# Side-chain replacements in an antibody Fv against a DUF2922 protein

The target was a DUF2922 domain-containing protein from Natranaerobiales.

Target sequence: MVREYLQMIFKNANDGNFTLTIYDPREDITEEEVDGVMDEILASGVFVTPGGELKSKAAARIVTREVNTVVEY

Starting Fv, numbered sequentially along each chain: VH: QITLKESGPTLVKPTQTLTLTCTFSGFSLSTSGVDASWIRQPPGKALEWLASISWRGSEYNNPSLKSRLTVTKDTSKNQVVLTMTNMDPVDTATYYCARIRQLSLLSTAFDVWGQGTLVTVSS VL: DIQMTQSPSSLSTSVGDRVTITCRASQGIFKNLAWYQQKPGKAPKLLIYAASKLQSGVASRFSGSGSGTDFTFTISSLQPEDVATYFCQQDLEASRTFGQGTKLEIK

Modelled complex:
Amino acid sequence: MVREYLQMIFKNANDGNFTLTIYDPREDITEEEVDGVMDEILASGVFVTPGGELKSKAAARIVTREVNTVVEY
Amino acid sequence: QITLKESGPTLVKPTQTLTLTCTFSGFSLSTSGVDASWIRQPPGKALEWLASISWRGSEYNNPSLKSRLTVTKDTSKNQVVLTMTNMDPVDTATYYCARIRQLSLLSTAFDVWGQGTLVTVSS
Amino acid sequence: DIQMTQSPSSLSTSVGDRVTITCRASQGIFKNLAWYQQKPGKAPKLLIYAASKLQSGVASRFSGSGSGTDFTFTISSLQPEDVATYFCQQDLEASRTFGQGTKLEIK
């Protein structure tokens, strides 16, 4: 089974990480689309964390996880 | 034309297992960014999301019902199947299948719904 | 889970009136909100997605606005065919939740 997700990682005011995760994203997402959405999230000010408001973009990652079961009892 | 059709029993006895099938026409369940979902509505009450299965086959279940729900997908038949165990009269509702479409990177919606099927749980 | 609270729970008004329905999320959901119309005996119909974007084929008298926790759905001039229940739904989390609905009637 293959799982894929997009992590959008931001820095809060205390320089800690805040991650917003999209599960099973479309295959045709682009860098420009992701970067633009991350800019909108920052500008909105909607997400407030224990370490303060989001201040900057840190990274965006596609993470792929594959689990192949050899045996199940 | 895209259509979704629920099929299965309309009357179930308490403790029995409900199995509903949703048949999709006019698009493939393998389509990137298009997921399937089951939602129910008791008579006169709010909609409740039950479970979804992603285009990659990942299952997501309502935590309050998780132990009772299984959703599977058969892409060769273009069908999604809901299994719900230990039915009770409070589970009497109209059961809908719906398509979830990724409309943008963050935005999804239930953009196509089946007509629904009323399932009555009584002795 | 993110709880969605609608106001009012029911509304009775006249043809031609402006209708406003609000929806509040228990936490910030950015613009990840959709609005649906459900006519009696029918399946829900998507009207608005991404808080403010009109679904294809939906009349322009319907609109939505807001971001974060507070969202508004508006019918600019109520028509007889708009008698229905309207509800919001958050789509930020996979565990999608719906508002309890607002029943709209004509006086």

All structures and effects on binding were inferred from computational predictions, and none was measured.

Candidate 1. With heavy R56→K/light F30→N, the Fv was predicted to bind worse than the start, which remained the incumbent. Heavy K56 kept the salt bridge to target E4 but no longer packed against it. Light N30 reached target V46 and F47 but lost the ring's contacts with E40, I41 and S44. Either loss of packing could have been responsible.

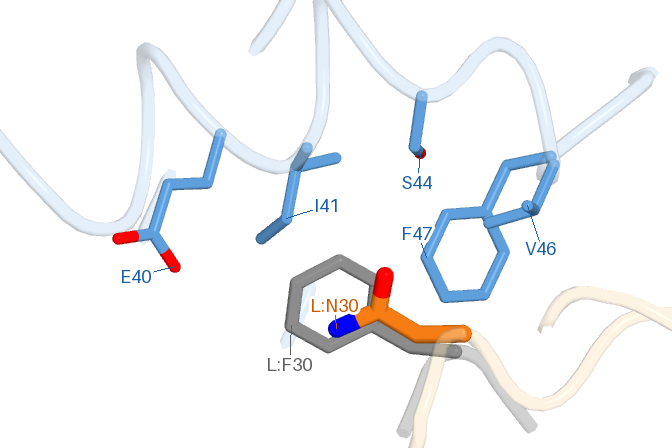
Light F30→N beside target E40, I41, S44, V46 and F47, with the old side chain gray, the new one orange and target residues blue. Dashes in these pictures mark polar contacts in a single prediction; the text follows the consensus of the predictions, so the two can differ.

Candidate 2. Heavy S54→R/S58→I behaved in the model as a compromised binder. Both CDR-H2 serines had hydrogen-bonded to target D24. Arginine formed a salt bridge there, but isoleucine, lacking a polar group, lay against target R3. Heavy W55 also lost its bond to the target backbone, suggesting that the larger residues disturbed a closely fitted loop.

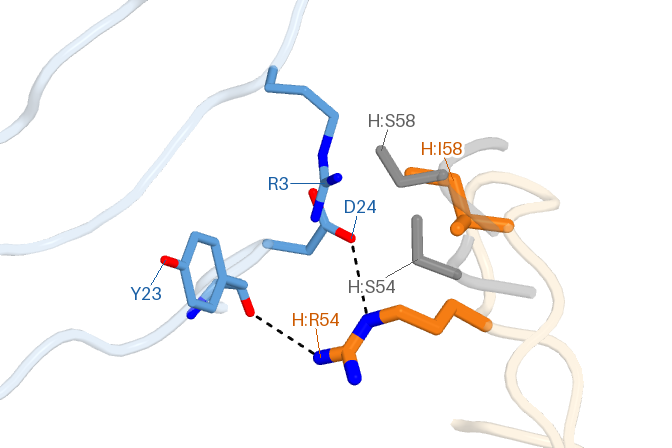
Heavy S54→R/S58→I near target R3, Y23 and D24.

Candidate 3. Heavy R101→L left predicted binding essentially unchanged and was not retained. Neither residue at this CDR-H3 position touched the target consistently, which probably explained the tolerance.

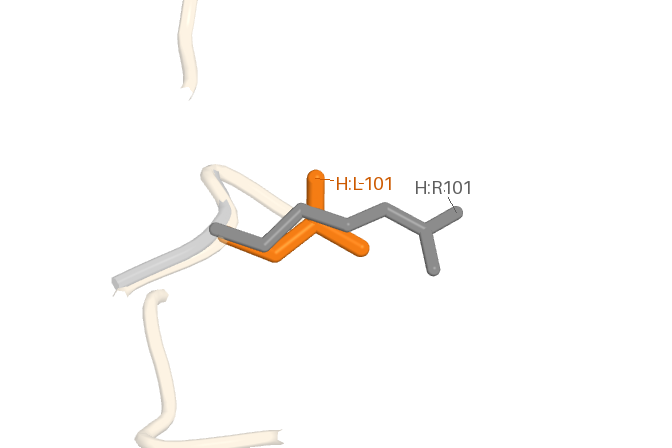
Heavy R101→L, with no target residue near enough to draw.

Candidate 4. In the modelled complex, light F30→R/L92→I bound far less favorably than the incumbent. Both original residues had rested on target F47, and the candidate could not be placed reliably. A charge may have suited this largely nonpolar patch poorly, although the altered branching at light 92 could also have mattered.

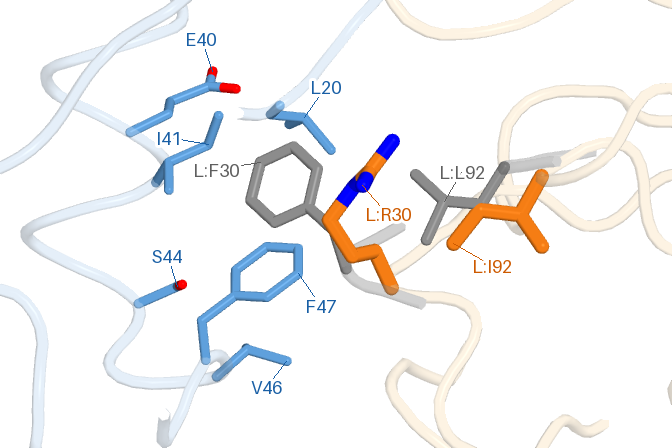
Light F30→R/L92→I near target E40, I41, S44, V46 and F47.

Candidate 5. By the model's reckoning, heavy W55→N/light F30→M was a much weaker binder than the incumbent. The tryptophan had covered target E27, and the phenylalanine the patch around target I41 and F47. No dependable arrangement emerged, so the loss of aromatic surface was only a plausible cause.

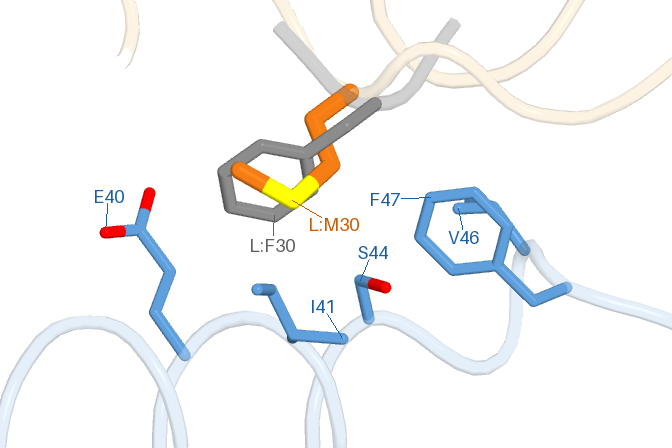
Light F30→M beside target E40, I41, S44, V46 and F47.

Candidate 6. With heavy R56→Y/light G28→Y, predicted binding ended up worse. Tyrosine could not supply the charge that had paired heavy R56 with target E4, and light Y28 added bulk where glycine had only grazed target V46 and F47. The new geometry was too uncertain to distinguish these explanations.

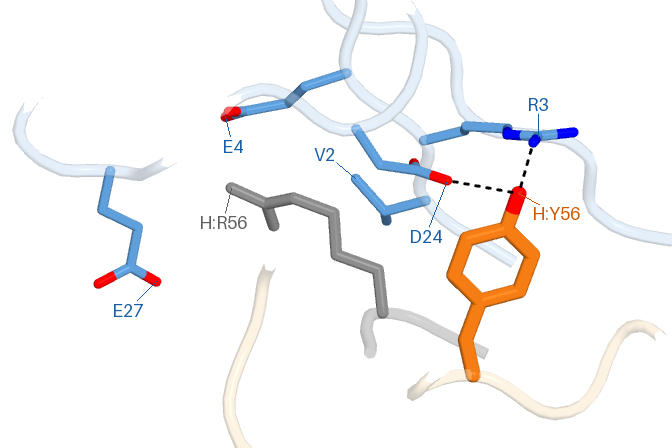
Heavy R56→Y near target V2, R3, E4, D24 and E27.

Candidate 7. Heavy W55→Y/S58→N behaved as an improved binder in the prediction and became the incumbent. Heavy Y55 kept a ring against target E27, also lay against D24, and hydrogen-bonded to the backbone of P25 instead of D24. Heavy N58 preserved the bond to target D24 while reaching the V2 backbone and R3. The extended polar network may have helped, but neither replacement was tested alone.

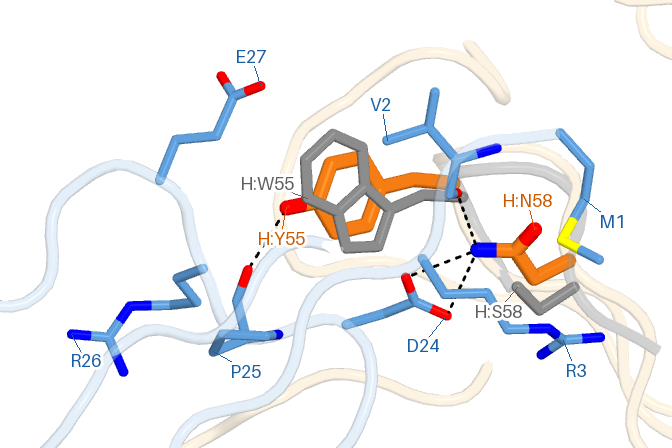
Heavy W55→Y/S58→N among target V2, R3, D24, P25 and E27.

Candidate 8. Heavy L105→H/light F30→K pushed predicted binding sharply downward. Heavy L105 had nestled among target L6, I29, E33, V34 and V37. Both replacements introduced polar groups where hydrophobic side chains had packed, a likely cost, although the model settled on no clear binding mode.

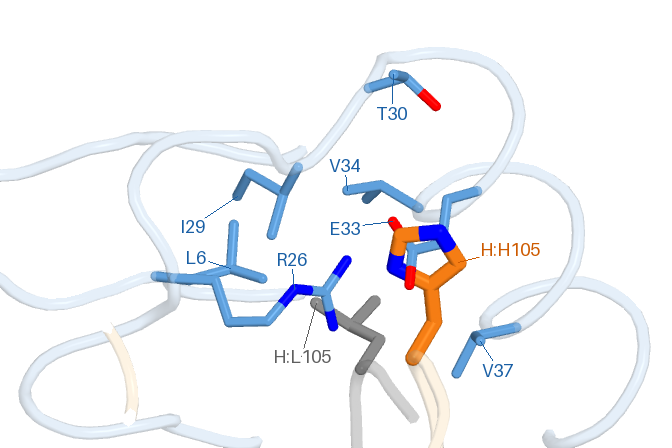
Heavy L105→H near target L6, I29, E33, V34 and V37.

Candidate 9. In the computed complex, heavy S54→N/L105→V bound less favorably than the incumbent. Asparagine kept the hydrogen bond to target D24, but valine lost target L6, I29 and V34. Heavy Y55 also lost its hold on target P25 and E27, and heavy D35 came close to target D24, where like charges may have repelled.

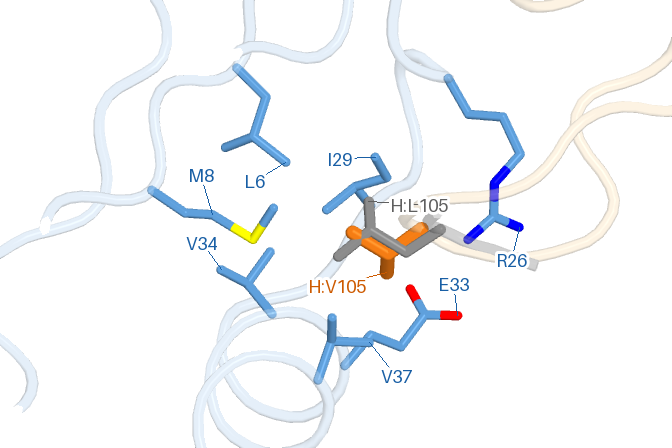
Heavy L105→V near target L6, I29, E33, V34 and V37.

Candidate 10. The model rated heavy S104→Y about as good a binder as the incumbent, which stayed in place. Serine had only skimmed target R26 and E33, and tyrosine merely brushed R26. Neighboring heavy L105 lost its contacts with target E33 at no evident cost.

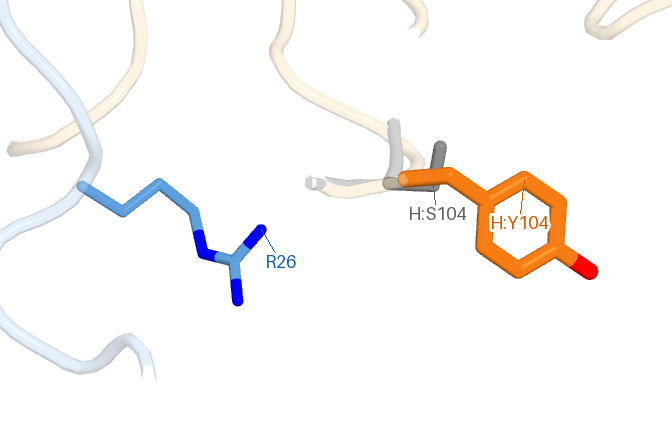
Heavy S104→Y beside target R26.

Candidate 11. With heavy S54→H/light L92→V, the Fv was expected to bind far worse. Its position on the target was unresolved. Histidine may have crowded target D24, which serine had hydrogen-bonded, while valine may have fallen short of target F47.

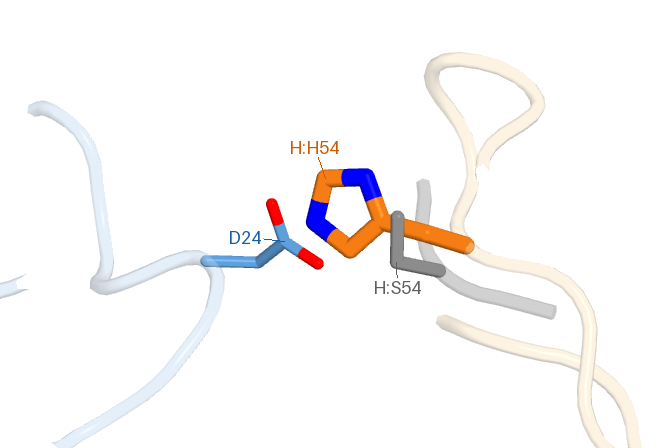
Heavy S54→H beside target D24.

Candidate 12. Heavy L105→G behaved as a better binder in the model and was carried forward. Glycine gave up the leucine's hydrophobic contacts and scarcely met target E33 and V37. However, heavy L106 now reached target E33 and V34, and heavy Q102 regained target P25. A more flexible CDR-H3 may have let these neighbors settle, though the contacts alone did not fully explain the gain.

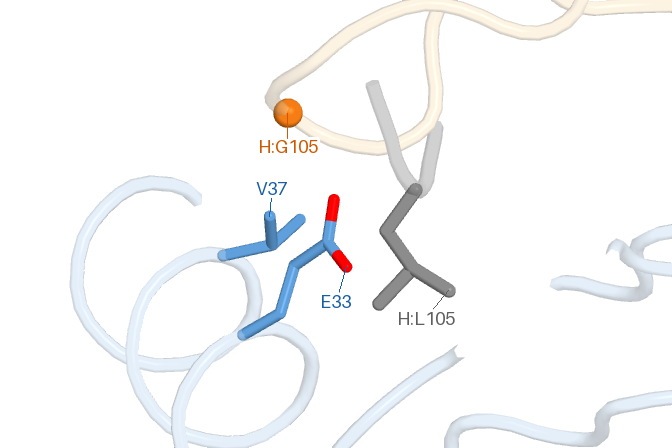
Heavy L105→G near target E33 and V37.

Candidate 13. Heavy Q102→G drove computed binding steeply downward. Glutamine had hydrogen-bonded to the backbone of target D24 and R26 and lain against P25 and R26. Without it, no trustworthy complex was obtained. As the only replacement, it implicated this side chain as an anchor, although added loop flexibility could have contributed.

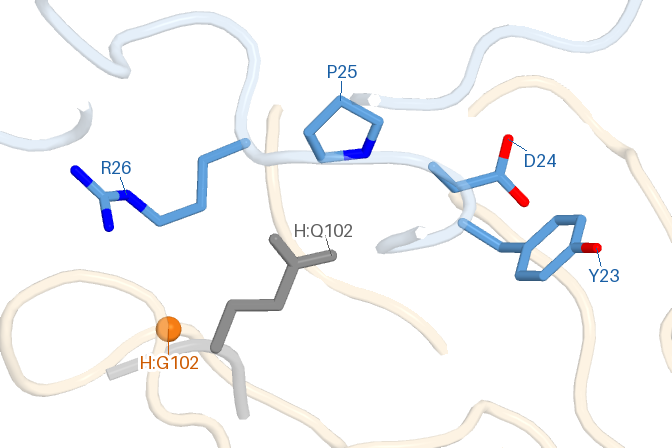
Heavy Q102→G beside target Y23, D24, P25 and R26.

Candidate 14. When modelled with the target, heavy Q102→E/L106→Y bound far less favorably than the incumbent. The new contacts could not be assigned. Glutamate lacks glutamine's side-chain hydrogen-bond donor and would bring negative charge to an acidic target loop. Tyrosine may also have been too large for the leucine's site among target M8, I22, V34 and V37.

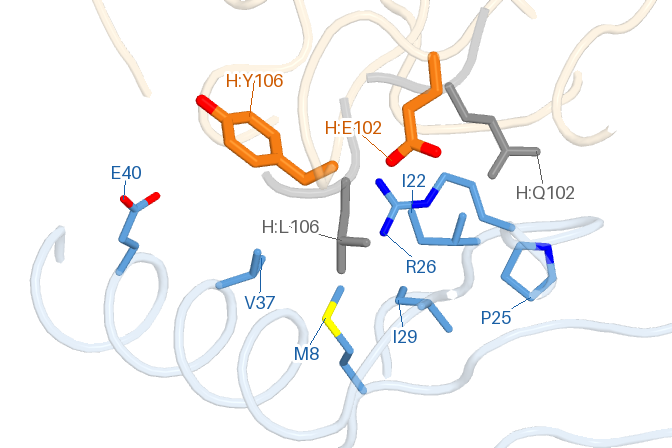
Heavy Q102→E/L106→Y near target M8, I22, P25, R26 and V37.

Candidate 15. By the model's estimate, heavy L103→F/S104→Y was a stronger binder, and it became the incumbent. Both positions had made only marginal contact. The heavy F103 backbone now hydrogen-bonded to target R26, heavy Y104 lay against target E33, and heavy L106 exchanged target E33 and V34 for L6. Because heavy S104→Y had been neutral earlier, the gain may have depended on heavy F103, on the pair, or on the glycine now beside them.

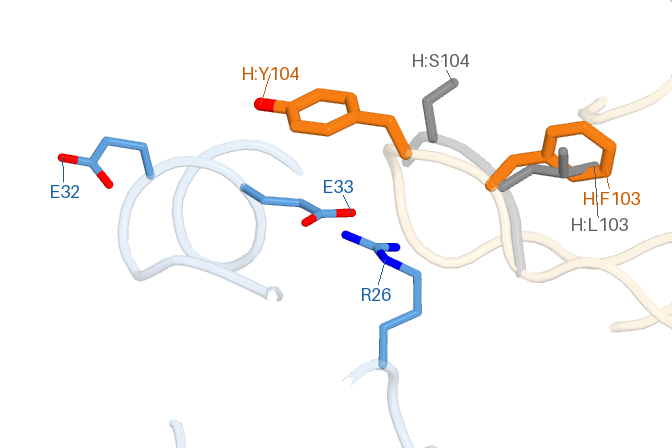
Heavy L103→F/S104→Y near target R26, E32 and E33.

Candidate 16. With heavy Y104→L/G105→R, the Fv ended up a poorer predicted binder. Arginine kept the backbone hydrogen bond to target E33 and added a salt bridge to E40, but leucine lost the tyrosine's packing against target E33. The new charge pair apparently did not offset the loss of the ring, of glycine's flexibility, or of both.

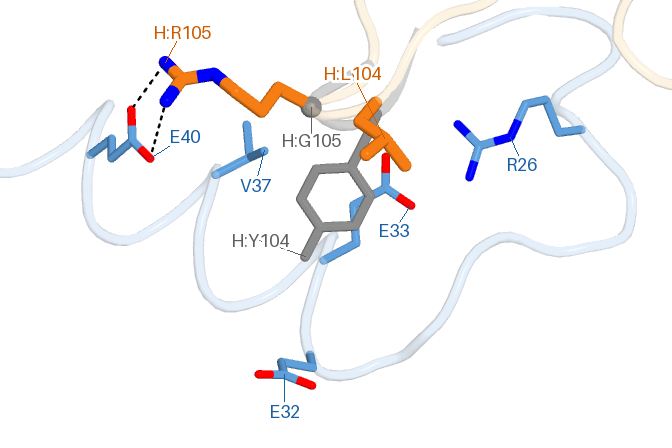
Heavy Y104→L/G105→R near target R26, E33, V37 and E40.

The best design overall was candidate 15, which was predicted to bind far better than the start, with a confidently modelled interface. It carried heavy W55→Y/S58→N/L103→F/S104→Y/L105→G and an unchanged light chain.

Final sequence: VH: QITLKESGPTLVKPTQTLTLTCTFSGFSLSTSGVDASWIRQPPGKALEWLASISYRGNEYNNPSLKSRLTVTKDTSKNQVVLTMTNMDPVDTATYYCARIRQFYGLSTAFDVWGQGTLVTVSS VL: DIQMTQSPSSLSTSVGDRVTITCRASQGIFKNLAWYQQKPGKAPKLLIYAASKLQSGVASRFSGSGSGTDFTFTISSLQPEDVATYFCQQDLEASRTFGQGTKLEIK

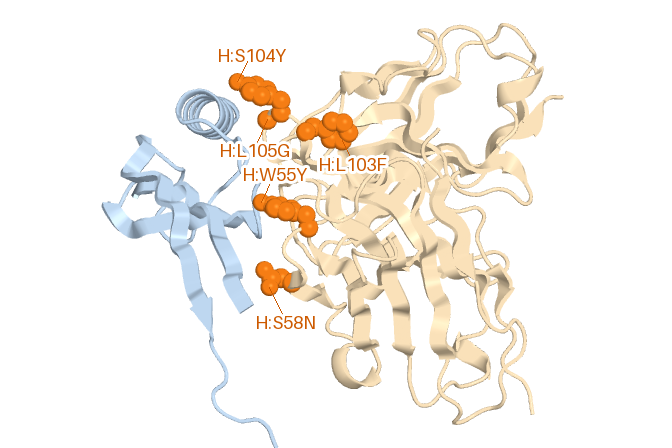
The final complex, with the target pale blue, the binder pale orange and side chains that differ from the start as orange spheres.

The predictions favored a polar network around the target loop from D24 to E27. It comprised a small hydroxyl at heavy 54, tyrosines at heavy 55 and 60, an amide at heavy 58, and arginine at heavy 56 for target E4, D24 and E27. Glutamine at heavy 102, bonded to the target backbone, had the clearest individual support. Further along CDR-H3, the preferred combination was aromatic residues at heavy 103 and 104, glycine at 105, and leucine at 106 against target L6, M8 and V37. Light F30 and L92 supplied hydrophobic cover for target F47, while light K31 paired with target E40.

The predictions disfavored removing the heavy Q102 amide. They also went against enlarging heavy S54 or L106 and replacing heavy R56, light F30 or light L92, although those changes were only seen alongside other replacements.